An aspartate on a short helix, flanked by a serine and a leucine, marks the site studied here on a DUF1871 domain-containing protein from Planctomycetia. Nearby lie an isoleucine-bearing loop and a helix with exposed glutamates. The binder is a 76-residue minibinder that faces this surface with two helices. Every structure and binding effect described comes from computation, not experiment.

Target sequence: MADLYEVVREAVHTKWDPIGIGESALELGEYDSYVSGLCNLLRSNPSEVEVFGYLWIVETDSLGLMGNRQATEQFAKWLRELVST

Starting binder: SNMTPAERRREIRMLREILDRAHGMLAAQRARLEAAEARGGEAGARTARKRHDIIQSTLRLIDFFERKLARVLAMA

Here is the predicted structure of the unmutated complex.
């Protein structure tokens, strides 16, 4: 099984990619600075709402995007399911 | 040299859309920097430093995609 950090890093760049930069996202490591904090949150047995909250702050505050609520909710759900036993 | 004319046009369109979004991001962060400076104090200064860092990162992203667009436009 792949390390949680590597799975989350890839998912943020390929499944979420809120800027929409495509294959260049992973090459640039555009979202790398958010992955460690996201992993720490995921290890804390978070609610889906808490995961969404983290992602929403990255998207709207750190990146300065308008935000795509549906896409970010879907990704938060996916991440929550990824770490569920 | 390997890209078809249709693929090249699609790539240009995609790169321009990315740049439009990045410029929107930059504008949003500059507005937040102005607000932080207007608020002042220690909290305002901390926010302003954060916004400066984000603005620099966004400018690097814009530069990367501007260079990529220029290369695609130069293709025959």
């Amino acid at each position: 099984m792949a390390d949680l950090y590597e799975v989350v890093r890839e998912a943020v760049h390929t499944k979420w990619d809120p800027i929409g930069i495509g294959e260049s996202a992973l090459e640039l490591g555009e979202y790398d600075s958010y992955v460690s904090g996201l992993c720490n949150l995921l290890r804390s047995n978070p609610s889906e709402v808490e995961v969404f909250g983290y992602l929403w702050i990255v998207e709207t505050d750190s990146l300065g995007l308008m935000g795509n609520r549906q896409a970010t909710e879907q990704f938060a759900k996916w991440l929550r399911e990824l770490v569920s036993t | 040299s390997n890209m078809t004319p249709a693929e090249r046009r699609r790539e240009i369109r995609m790169l321009r859309e990315i740049l439009d979004r990045a410029h929107g991001m930059l504008a949003a962060q500059r507005a937040r920097l102005e607000a932080a400076e207007a608020r002042g104090g220690e909290a305002g200064a901390r926010t302003a430093r954060k916004r400066h860092d984000i603005i620099q990162s966004t400018l690097r992203l814009i530069d990367f995609f501007e260079r990529k667009l220029a290369r695609v436009l130069a293709m025959a």

Each trial applies swaps to the best binder so far, called the parent sequence. Residues belong to the binder unless labelled as the target's.

Trial 1 makes R21A+K50R. R21, on helix 1, hydrogen-bonds to the backbone of target I19 and G20, while K50, on helix 2, forms a salt bridge with target D61. With these swaps, the complex is predicted to form far less readily. No reliable pose emerges. Alanine cannot replace the arginine's hydrogen bonds, a plausible cause, though K50R may contribute.

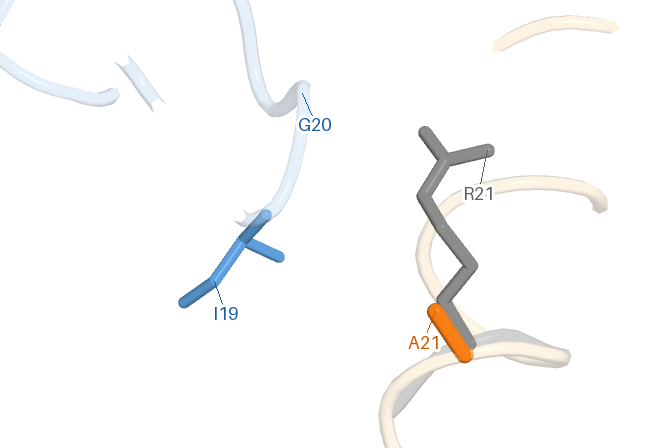
R21A laid onto the parent pose, with the old side chain gray, the new one orange, and target I19 and G20 blue. Only one of the repeated predictions is pictured each time, with dashes for its possible hydrogen bonds; the text follows the consensus of the predictions, so the two can differ.

Trial 2 makes T47E+R51K+F64Y on helix 2. T47 has no steady contact, R51 engages target D61 through both backbone and carboxylate, and F64 rests against target L28. In silico, this looks like a large downgrade. The binder's placement is uncertain, so contacts cannot identify the cause.

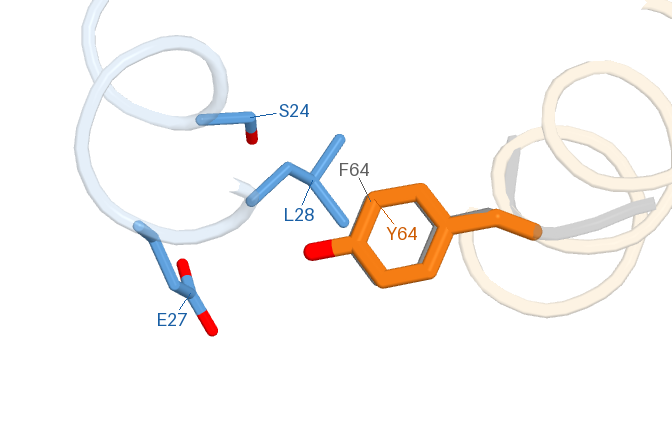
F64Y laid onto the parent pose near target S24, E27 and L28.

In trial 3, M25L+R32Y+K50N alters the methionine nestled among target I19, L63 and L65, the arginine bonded to the backbone of target T60 and D61, and the lysine paired with target D61. This sequence is predicted to bind much more loosely. It has no dependable pose, perhaps because it sheds positive charge beside the aspartate while reshaping a hydrophobic contact.

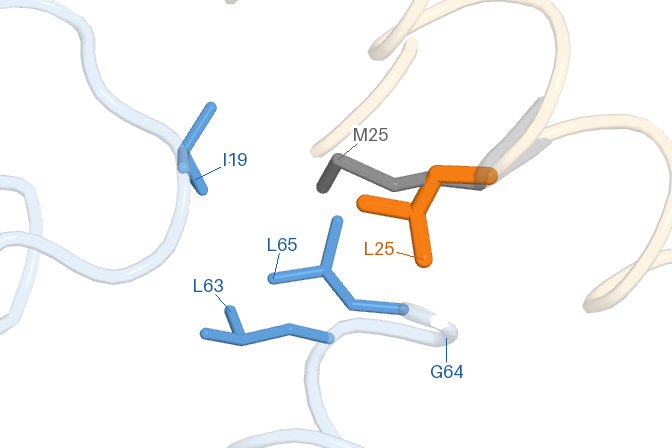
M25L laid onto the parent pose among target I19, L63, G64 and L65.

Trial 4, I18S+Q29V, concerns helix 1, where I18 lies against target I21 and Q29 hydrogen-bonds to the backbone of target D61 and S62. With both introduced, predicted affinity falls sharply. The model finds no convincing arrangement. Serine offers little nonpolar surface and valine's side chain no hydrogen bonds, so either could be responsible.

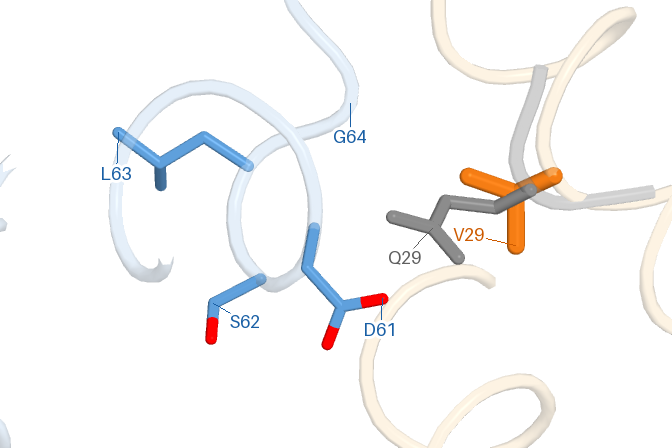
Q29V laid onto the parent pose beside target D61 to G64.

Trial 5, L33K+F64L, changes a leucine with no steady contact and the ring on target L28. Next to the parent sequence, the variant is expected to bind far worse. Its pose is unresolved; leucine may cover the target less well than a ring, but L33K is not excluded.

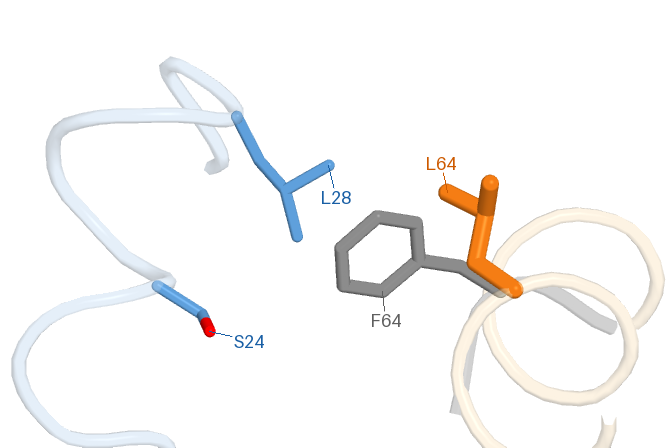
F64L laid onto the parent pose near target S24 and L28.

Trial 6 pairs N2P, in a loop without steady target contact, with F64Y, again at the ring on target L28. The complex is predicted to form more readily, and N2P+F64Y becomes the parent sequence. Y64 packs against target S24 and L28 and hydrogen-bonds to target E27, while F65 loses touch with target L28. P2 makes no steady contact, so a ring with a polar tip is the likelier, though unisolated, source of the gain.

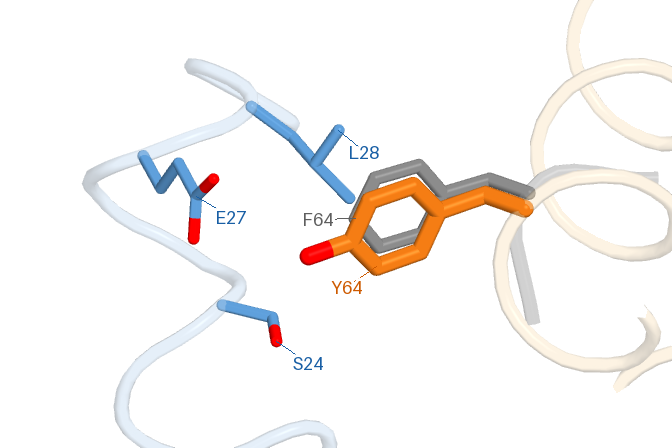
F64Y beside target S24, E27 and L28.

Trial 7 makes I18L+R51Y+L61D, at residues that meet target I21, D61 and E30, respectively. The computed verdict is a large downgrade. No trustworthy pose results. An aspartate facing target E30 would bring like charges together, which is one possible explanation.

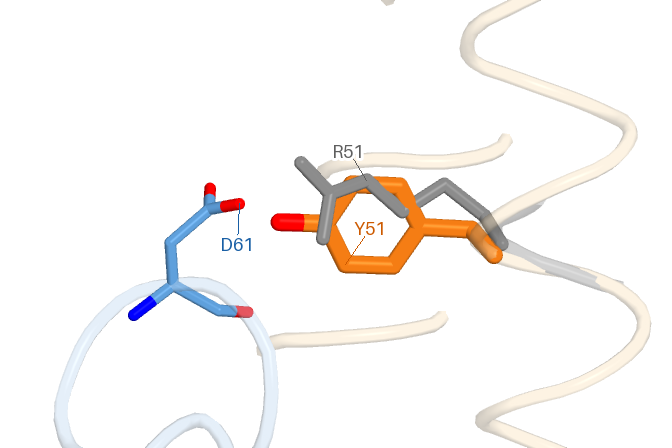
R51Y laid onto the parent pose at target D61.

Trial 8, K50Y+F65Y, replaces the lysine paired with target D61 and the ring against target I21 and S24. The resulting sequence binds much more loosely in the model. Its placement is doubtful; removing a salt bridge or pushing a hydroxyl toward a nonpolar surface could each be costly.

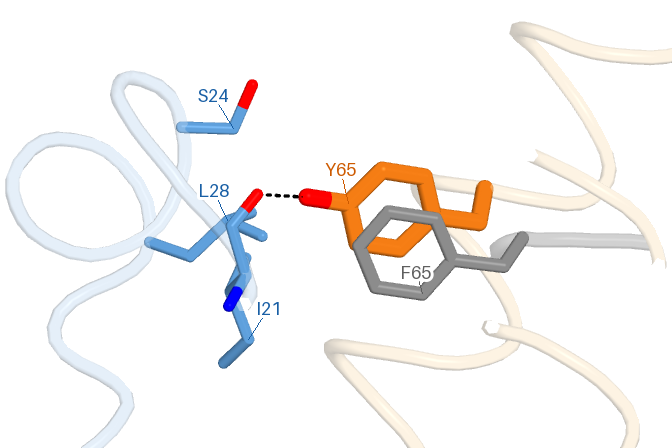
F65Y near target I21, S24 and L28.

In trial 9, A28G+F65P alters the alanine against target G64 and the ring on target I21 and S24. Predicted affinity drops steeply. No pose is well supported. Glycine and proline both tend to destabilize helices, so the binder's fold may suffer along with its packing.

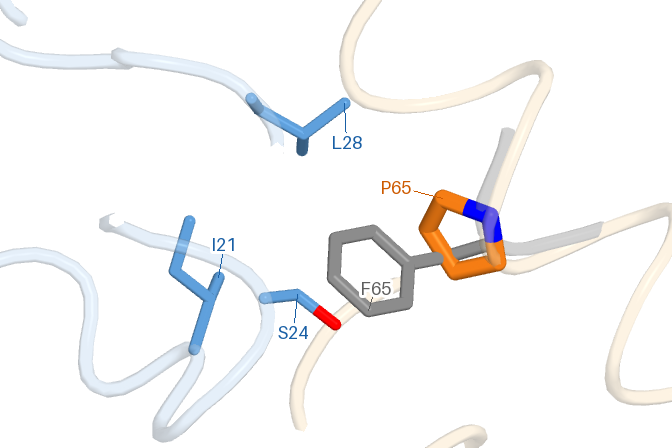
F65P laid onto the parent pose near target I21, S24 and L28.

Trial 10, Q29V+R51Q, changes two residues that hydrogen-bond to the backbone of target D61, with R51 also pairing with its charge. Compared with the parent sequence, predicted binding is far worse. The pose is again uncertain. Q29V recurs from trial 4, which casts suspicion on it without isolating it.

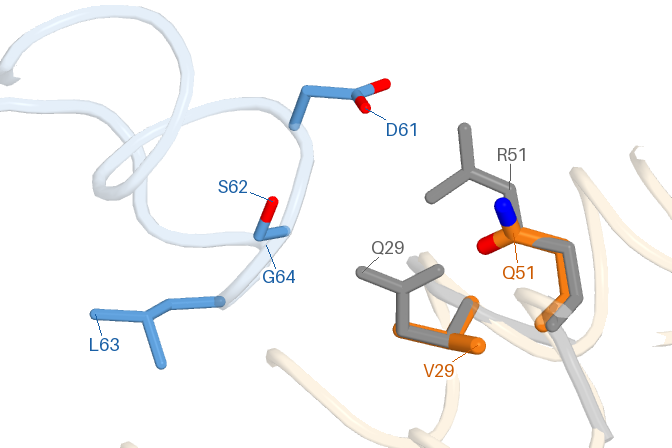
Q29V+R51Q laid onto the parent pose beside target D61 to G64.

Trial 11, R21L+F65L, puts leucines in place of the arginine bonded to target I19 and G20 and the ring on target I21 and S24. This complex is expected to form far less readily. It lacks a credible pose, plausibly because leucine supplies neither hydrogen bonds nor a broad, flat face.

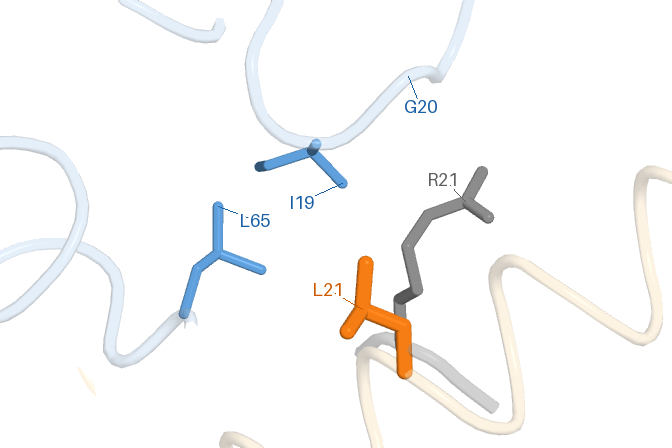
R21L laid onto the parent pose near target I19, G20 and L65.

Trial 12 makes M14R+A31E+T47E, at positions with no steady target contact. In silico it looks like an upgrade, and all three swaps are carried forward. R14 only grazes target I21, the glutamates make no steady contact, and Y64 loses its bond to target E27. Contacts do not explain the gain. With T47E and F64Y both now accepted, R51K becomes the main suspect in trial 2.

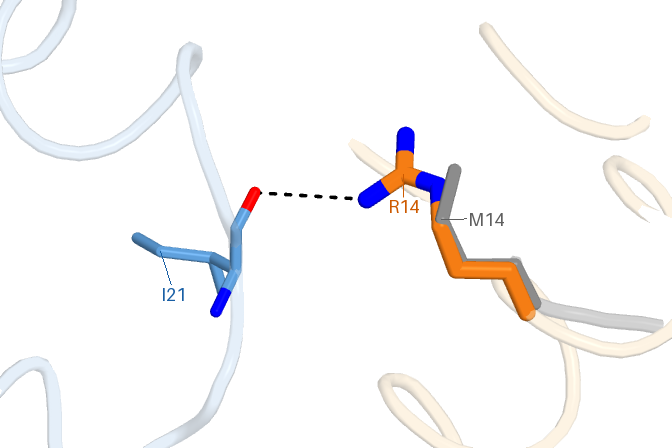
M14R near target I21.

Trial 13, R21V+K50N, revisits the arginine on the backbone of target I19 and G20 and the lysine on target D61. The sequence is predicted to bind much more loosely. V21 merely brushes target I19 and L65, and N50 has no steady partner. F65 shifts from target S24 to L28, while Q29 loses its bond to target D61 and K68 its bond to target S24. Removing polar anchors from both helices seems to unsettle the wider interface.

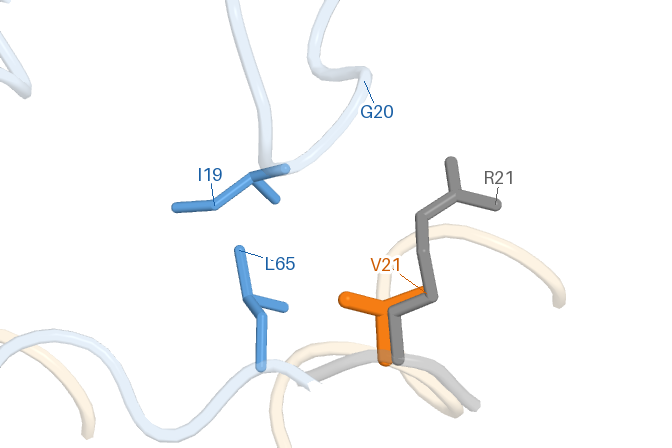
R21V near target I19, G20 and L65.

Trial 14, A22V+R51F, changes an alanine without steady contact and the arginine on target D61. Predicted affinity rises, and this variant becomes the parent sequence. V22 lightly touches target I19, and F51 lies against target D61 and S62, with I54 also on that serine. Q29 moves from target S62 and D61 to L63, packing against it and bonding to its backbone. Closer packing may outweigh the lost salt bridge, although the two swaps are not separated.

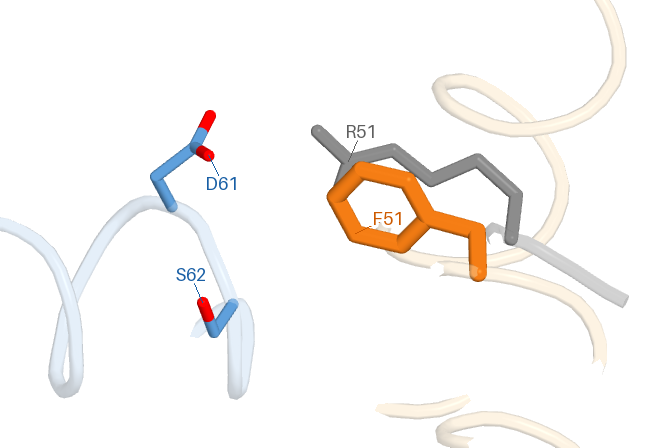
R51F against target D61 and S62.

Trial 15, R14V+F65H, alters the arginine grazing target I21 and the ring on target I21 and S24. Beside the parent sequence, the variant is computed to bind far worse. No clear pose is found. Histidine is smaller and more polar than phenylalanine and may suit the isoleucine poorly, though R14V could also matter.

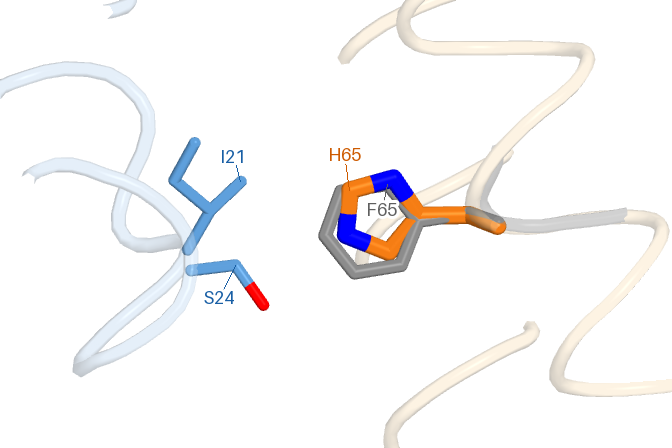
F65H laid onto the parent pose near target I21 and S24.

Trial 16 makes M25N+K50N+S57N. M25 sits among target I19, L63 and L65, K50 pairs with target D61, and S57 skims target E30. The complex is predicted to form less readily. N25 retains only target L65, N50 bonds to the backbone of target D61, and N57 bonds to target E30. R14 gains a salt bridge with target E23, but E11 also nears that like charge. R21 loses its bond to target I19, and A28 and Q29 lose packing. The new polar contacts apparently fail to repay the lost hydrophobic cover and lysine charge.

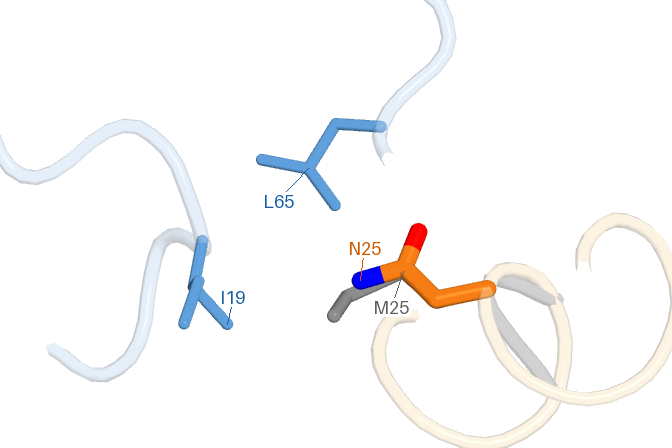
M25N near target I19 and L65, with the old binder laid onto the new pose.

The best design is that of trial 14, which carries N2P+M14R+A22V+A31E+T47E+R51F+F64Y. It has a confidently modelled interface and is predicted to bind far better than the starting binder.

Final binder: SPMTPAERRREIRRLREILDRVHGMLAAQRERLEAAEARGGEAGAREARKFHDIIQSTLRLIDYFERKLARVLAMA

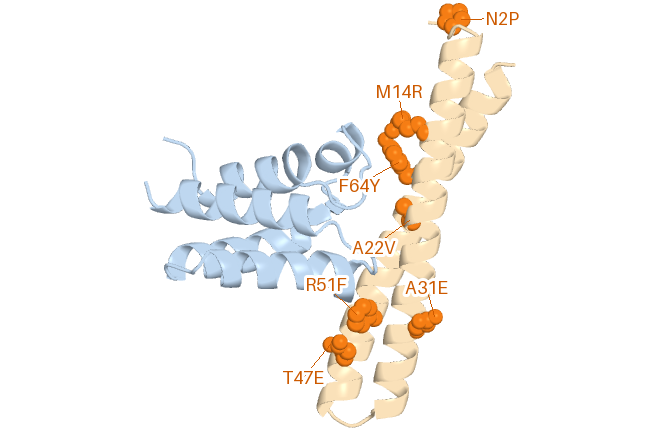
The final complex, with the target pale blue, the binder pale orange, and side chains that differ from the start as orange spheres.

The predictions favor a binder that combines nonpolar packing with hydrogen bonds to the target's backbone. On helix 1, this means I18 against target I21, a long hydrophobic M25 among target I19, L63 and L65, and a small A28 against target G64. R21, Q29 and R32 supply donors for the backbone of target I19 and G20, L63, and T60, respectively. Target D61 is met by the positive charges of R32 and K50, while F51 and I54 cover the neighboring serine. Further along helix 2, L61 rests on target E30, Y64 on target S24 and L28, and F65 on target I21 and S24.

The predictions disfavor giving up R21, K50 or F65, placing valine at binder position 29 or a polar residue at 25, setting an acid opposite target E30, and putting helix breakers in the interface. Because every trial combines swaps, each of these preferences remains an inference.